Q: The target is a NIPSNAP family protein from Pseudomonas.

Target sequence: MITCHVKYVIDPYQVAAFERYSRQWIGIVTRLGGYHHGYFLPAEGANNIAYCMFSFASLADYERYRQQSAQDAECVGLVEEATELKFIVSYERSFLRPVLE

Starting nanobody, numbered sequentially: EVQLVESGGGLVQAGGSLRLSCAASGFISPDYNATWYRQAPGKEREWVAAISSNGRANYADSVKGRFTISRDNSKNTVYLQMNSLKPEDTAVYYCNVKEKRRPFSFDSYWGQGTQVTVSS

A: Every structure and effect here is computed, and none has been confirmed by experiment.

Q: Take alanine in place of the binder's Pro103, tyrosine in place of Phe104 and aspartate in place of Ser105, all in CDR3. Pro103 grazes target Leu100 and Ser105 touches target Met1. Phe104 packs against target His37 and Met53, its backbone hydrogen-bonding to Thr3 and Ser55. Is this variant predicted to bind more strongly than the start, or more weakly?

A: More weakly, with no reliable pose. Added polarity may suit this largely nonpolar patch poorly, but no single mutation can be blamed.

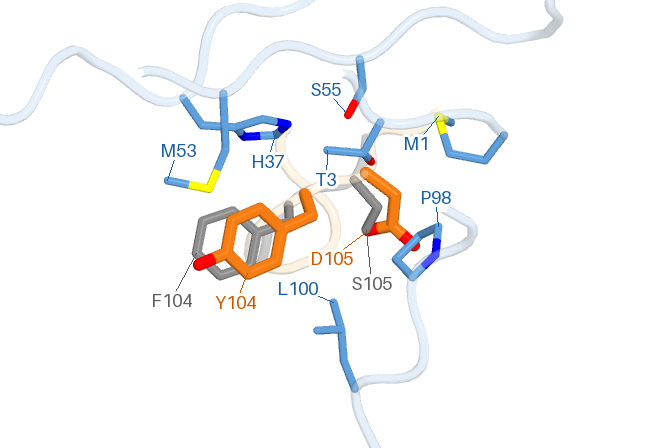
Tyrosine in place of Phe104 and aspartate in place of Ser105 near target Met1, His37 and Met53, with old side chains gray, new ones orange and target residues blue. Only one of the repeated predictions is pictured each time, with dashes for its possible hydrogen bonds; the text follows the consensus of the predictions, so the two can differ.

Q: Tell me what tyrosine in place of Ser105, the binder residue touching target Met1, does to predicted affinity.

A: Raises it, so this variant becomes the incumbent. Tyr105 packs against target Met1, Pro98 and Leu100 and hydrogen-bonds to the Pro98 backbone. The ring probably covers nonpolar surface that serine cannot reach. Binder Pro103 and Phe104 gain packing, though Phe104 loses its bond to target Thr3, and binder Arg56 now lies near the like-charged target Arg23.

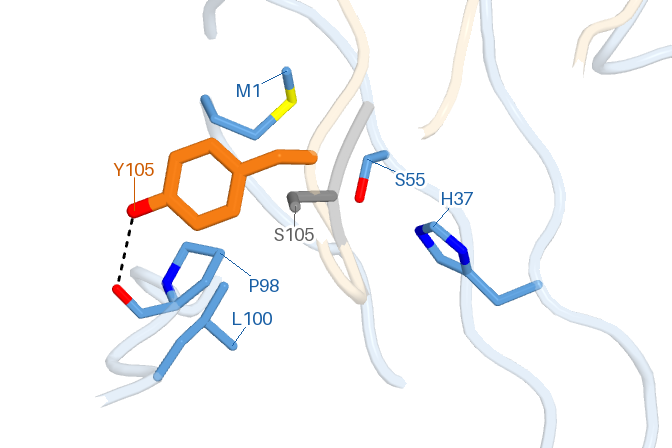
Tyrosine in place of Ser105, with target Met1, Pro98 and Leu100.

Q: Consider proline in place of Ser52 and serine in place of Arg56 in CDR2, plus arginine in place of Lys98 in CDR3. Ser52 has no steady contact, Arg56 rests against target Arg23, and Lys98 against target Gly33 and Gly34. Do they improve modelled binding, or are they a liability?

A: They improve it, and all three carry forward. Pro52 packs against target Ile26 and Thr30, Ser56 makes no steady contact, and Arg98 hydrogen-bonds to the backbone of target Thr30 and Gly34. Binder Asn33 and Ser53 gain hydrogen bonds, while Asp31 loses one. Better packing, less charge repulsion and arginine's several donors could each help; their shares are unknown.

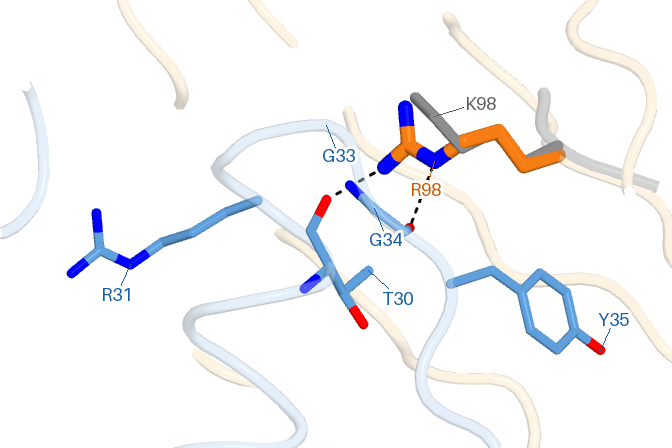
Arginine in place of Lys98, with target Thr30, Gly33 and Gly34.

Q: What about isoleucine in place of Asp31 and arginine in place of Tyr32 in CDR1, with aspartate in place of Lys100 in CDR3? All meet target Tyr35: Asp31 by a backbone hydrogen bond, Tyr32 glancingly, Lys100 by packing. Is the predicted binder stronger or weaker than the incumbent?

A: Far weaker, with no dependable pose. Changing shape and charge all around one target ring may disrupt its fit, though the mutations cannot be separated.

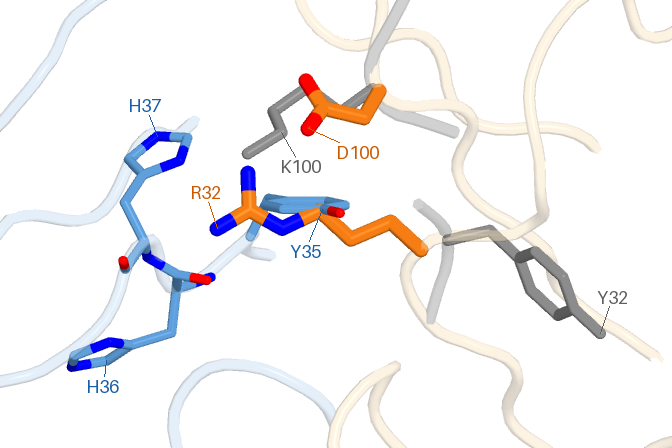
Arginine in place of Tyr32 and aspartate in place of Lys100, overlaid on the earlier pose near target Tyr35.

Q: In CDR2, Asn58 touches target Gly27. Tell me what tyrosine in place of Asn58 does to computed affinity.

A: Raises it, making this the incumbent. Tyr58 keeps that contact and hydrogen-bonds to the backbone of target Arg23, although binder Ser53 loses its bond to target Tyr35. Glycine leaves the helix surface open, which plausibly lets a ring lie close while its hydroxyl reaches the backbone.

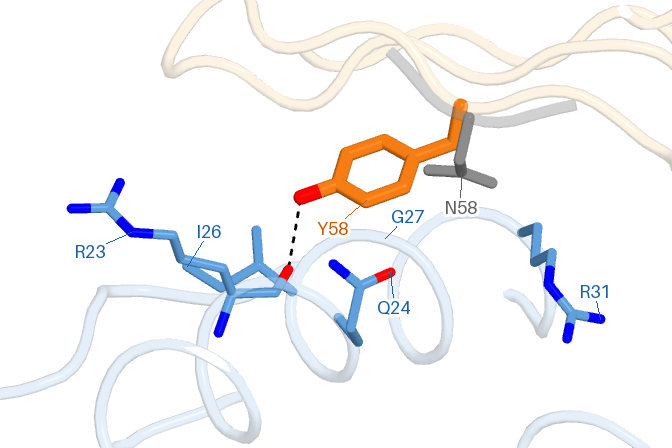
Tyrosine in place of Asn58, with target Arg23 and Gly27.

Q: Take alanine in place of Asp31, with aspartate in place of Glu99 and lysine in place of Arg101 in CDR3. Only Asp31 has a steady contact, its backbone bond to target Tyr35. Is the set predicted to help, or is it a liability?

A: A liability. Ala31 keeps the backbone bond and the other two still make no steady contact, so the contacts do not explain the loss.

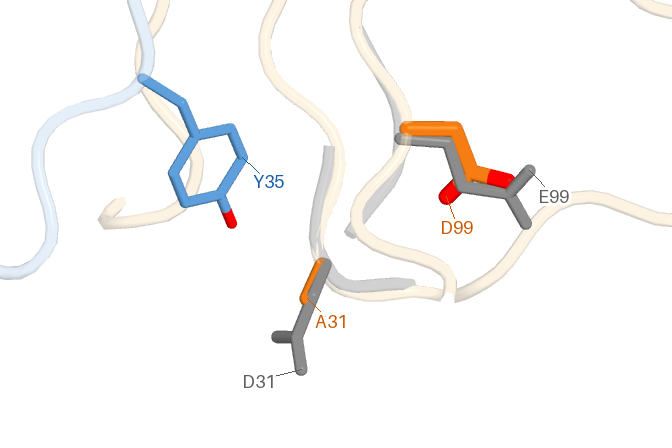
Alanine in place of Asp31 and aspartate in place of Glu99, with target Tyr35.

Q: Combine alanine in place of Asp31 and aspartate in place of Glu99 with serine in place of Pro30, a CDR1 residue without steady target contact. Is the modelled binding stronger or weaker?

A: Much weaker, and no pose is trustworthy. Losing proline might loosen CDR1, but its effect is not isolated.

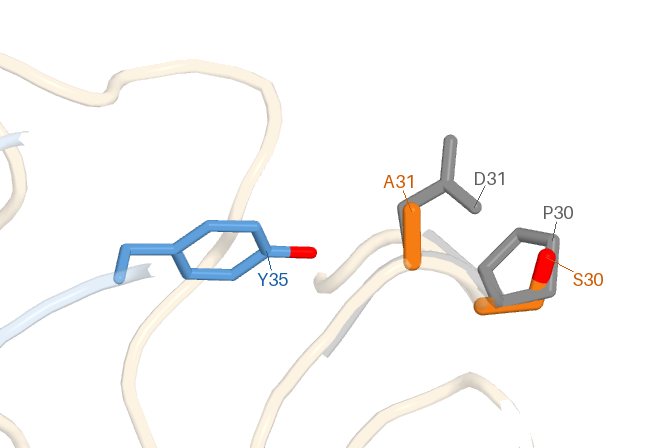
Alanine in place of Asp31 and serine in place of Pro30, overlaid on the earlier pose near target Tyr35.

Q: Tell me what the same mutations at Asp31 and Glu99 do to predicted affinity alongside threonine in place of Ser29, another CDR1 residue lacking steady contact.

A: They lower it sharply, again without a reliable pose. The recurring pair falls under suspicion, though neither member is singled out.

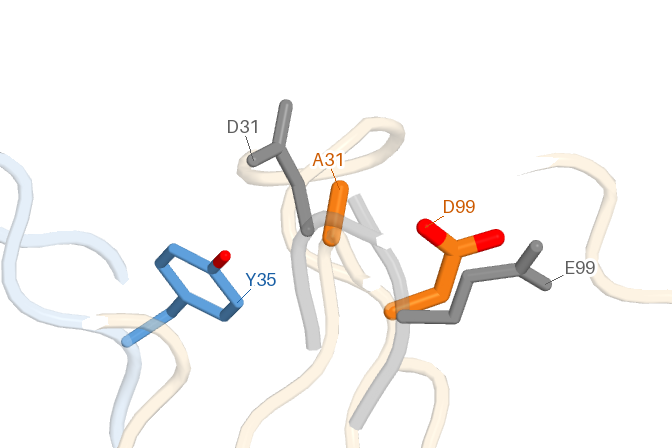
Alanine in place of Asp31 and aspartate in place of Glu99, overlaid on the earlier pose beside target Tyr35.

Q: Join that pair to glutamate in place of Asp107, a CDR3 residue with no steady target contact. Is that an expected improvement or a liability?

A: A large liability. The mutated positions keep their contact pattern, but binder Asn33 loses its hydrogen bond to the backbone of target Gly34, perhaps reflecting a shift in the loops.

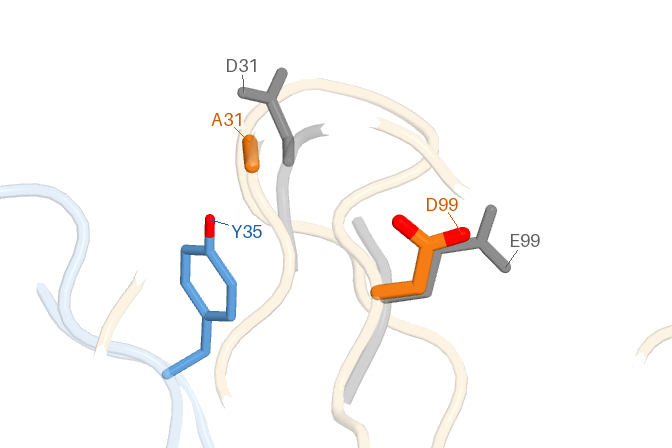
Alanine in place of Asp31 and aspartate in place of Glu99, shown with target Tyr35.

Q: With only glutamate in place of the non-contacting Asp107, is the predicted binder stronger or weaker?

A: Neither; it is about equivalent, and the incumbent stays. Glu107 makes no steady contact either. Binder Arg98 gains a bond to the backbone of target Gly33, without evident benefit.

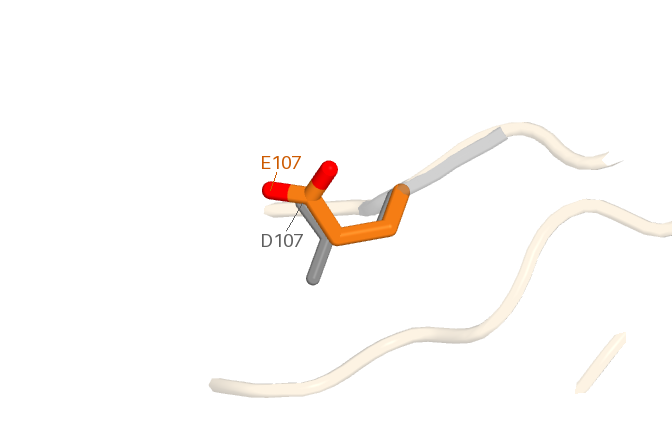
Glutamate in place of Asp107, with no target residue near enough to draw.

Q: Tell me what threonine in place of the non-contacting Ser29 does to computed affinity by itself.

A: Leaves it essentially unchanged, so it is not kept. Thr29 has no steady contact, and its extra methyl group presumably finds room.

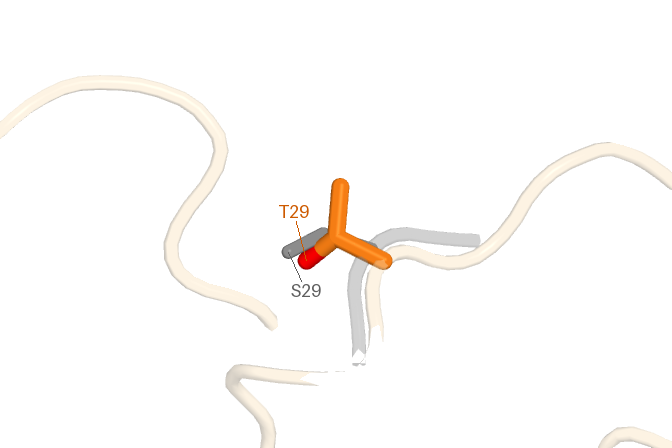
Threonine in place of Ser29, with no target residue near enough to draw.

Q: Does aspartate in place of Glu99 alone, also without steady contact, improve modelled binding or harm it?

A: It harms it greatly, leaving no dependable pose. Target contacts offer no explanation; the longer glutamate may support CDR3's shape. This mutation could account for the losses in the combinations containing it, although two retain a pose and one suffers less, so the severity depends on context or is uncertain.

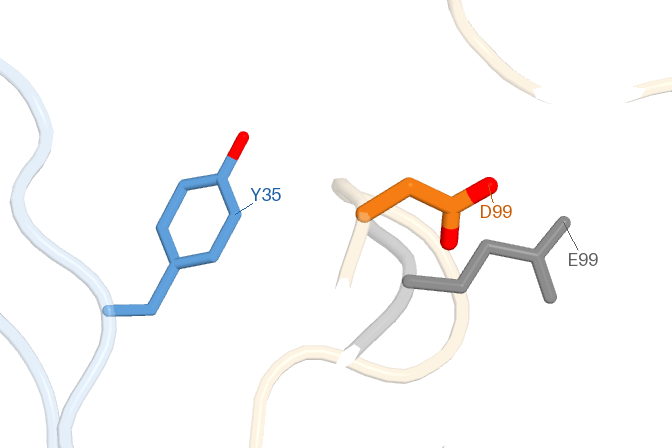
Aspartate in place of Glu99, with target Tyr35.

Q: Binder Tyr32 only brushes target Tyr35. Does glycine in place of Tyr32 give a stronger or weaker predicted binder?

A: A far weaker one. Gly32 still brushes Tyr35, but binder Asn33 loses its bond to target Gly34, and binder Phe106 its packing against target Ala57. The ring probably braces the binding loops, which flexible glycine cannot do.

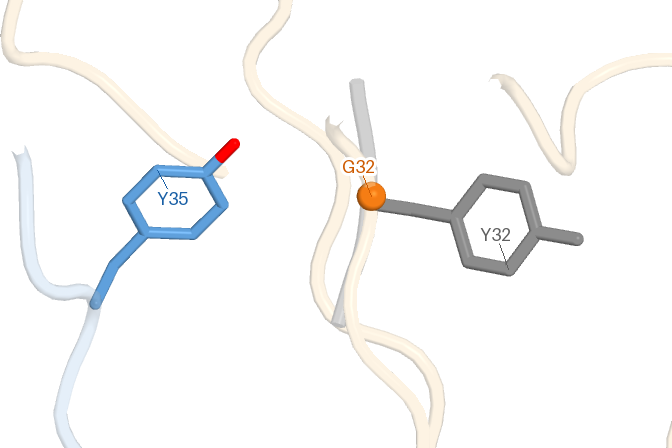
Glycine in place of Tyr32, with target Tyr35.

Q: In CDR3, Arg102 lies against target Leu100. Tell me what lysine in place of Arg102 does to expected affinity.

A: Leaves it about the same, and the incumbent stands. Lys102 also packs against Leu100, suggesting that either long hydrocarbon stem serves.

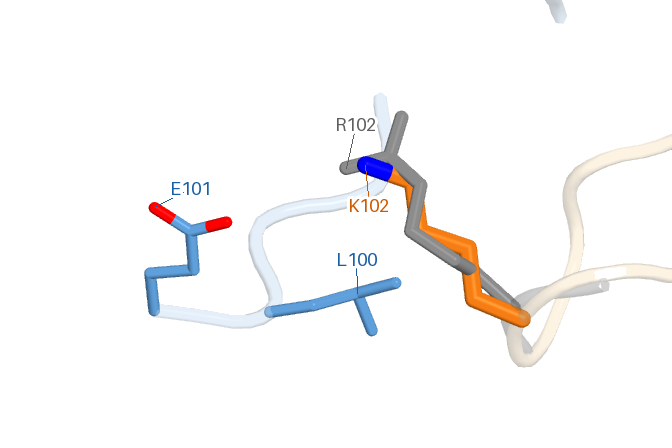
Lysine in place of Arg102, with target Leu100 and Glu101.

Q: Take leucine in place of Tyr58, glutamine in place of Lys100 and leucine in place of Phe106. Tyr58 meets target Arg23 and Gly27, Lys100 meets target Tyr35, and CDR3's Phe106 packs among target Met1, Tyr35, Ser55, Phe56 and Ala57. Predicted improvement, or liability?

A: A severe liability, with no credible pose. Leucine lacks Tyr58's hydroxyl and may underfill Phe106's site, but the individual costs are unknown.

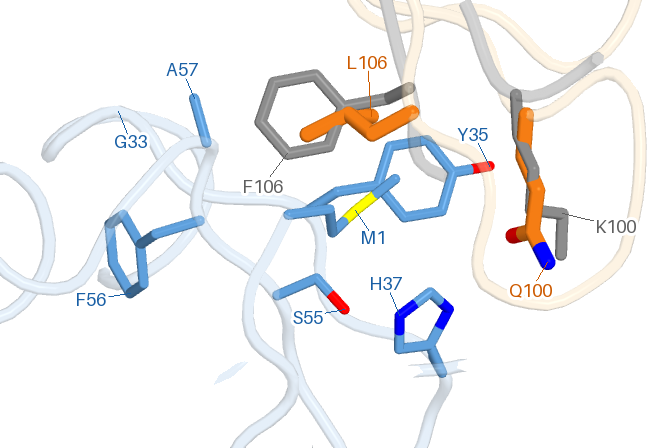
Leucine in place of Phe106 and glutamine in place of Lys100, with target Met1, Tyr35, Phe56 and Ala57.

Q: Binder Pro103 now packs against target Leu100. With just alanine in place of Pro103, is computed binding stronger or weaker?

A: Weaker. Ala103 hardly reaches Leu100, and binder Phe106 loses target Ala57. Binder Tyr58 gains packing against target Arg23, and binder Arg102 a salt bridge to target Glu101, but these do not compensate. Proline likely supplies both packing and loop stiffness.

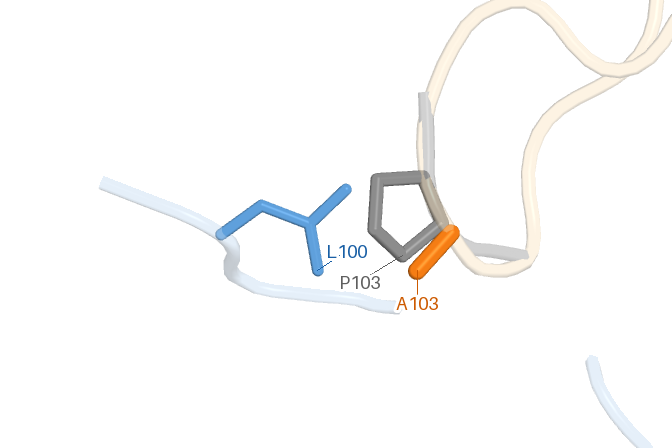
Alanine in place of Pro103, with target Leu100.

Q: Consider arginine in place of CDR1's Thr35, leucine in place of Tyr58 and methionine in place of Phe104. Thr35 touches target Arg31, Tyr58 meets target Arg23 and Gly27, and Phe104 contacts target His37, Met53, Ser55 and Pro98. Tell me the effect on predicted affinity.

A: It falls steeply, and no pose is reliable. The new arginine might repel target Arg31, and two aromatic rings disappear, so the cause is unresolved.

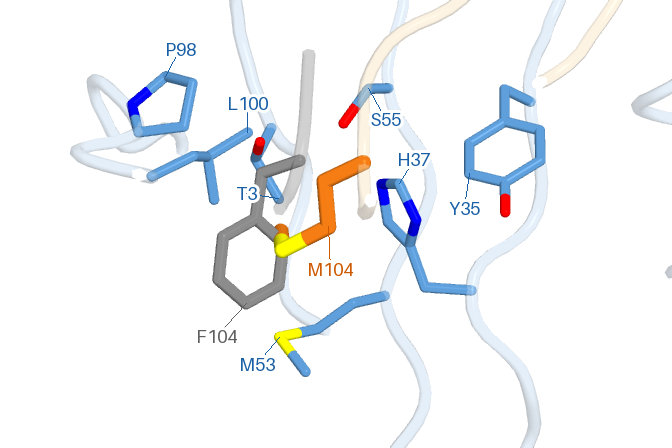
Methionine in place of Phe104, with target His37, Met53, Ser55 and Pro98.

Q: Which design comes out best overall?

A: The one carrying Pro52, Ser56, Tyr58, Arg98 and Tyr105. It has a confidently modelled interface and is predicted to bind far better than the start.

Final sequence: EVQLVESGGGLVQAGGSLRLSCAASGFISPDYNATWYRQAPGKEREWVAAIPSNGSAYYADSVKGRFTISRDNSKNTVYLQMNSLKPEDTAVYYCNVREKRRPFYFDSYWGQGTQVTVSS

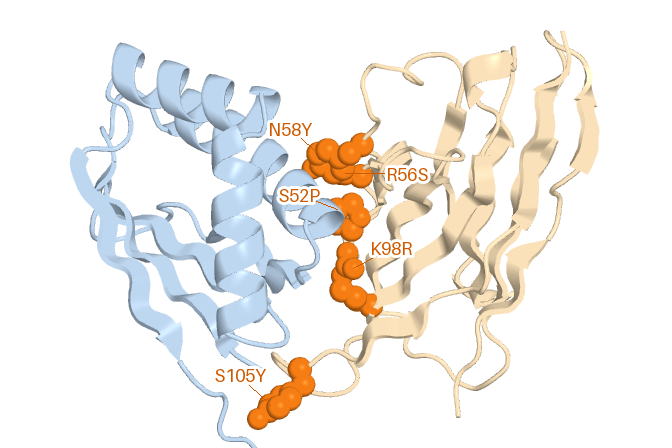
The final complex, with the target pale blue, the binder pale orange and side chains that differ from the start as orange spheres.

Q: What does this target want from a binder?

A: The predictions favor ring-shaped side chains in CDR3. Binder Pro103 and Tyr105 cover the nonpolar patch around target Leu100, and each is supported by a single mutation. Phe104 and Phe106 pack across the neighboring strands, though they are changed only in combinations.

Along the target's helix and following loop, the predictions favor close packing and hydrogen bonds to backbone: binder Tyr58 at target Arg23 and Gly27 and, as a group, Pro52 at Ile26 and Thr30, Arg98 at Thr30 and Gly34, and a small, uncharged Ser56.

They also favor keeping binder Tyr32 and Glu99, despite little direct contact, while conservative swaps at binder positions 29, 102 and 107 are tolerated. Avoid shortening Glu99, stripping the rings from Tyr32 or Pro103 and, more tentatively, placing positive charge beside target Arg23 or Arg31.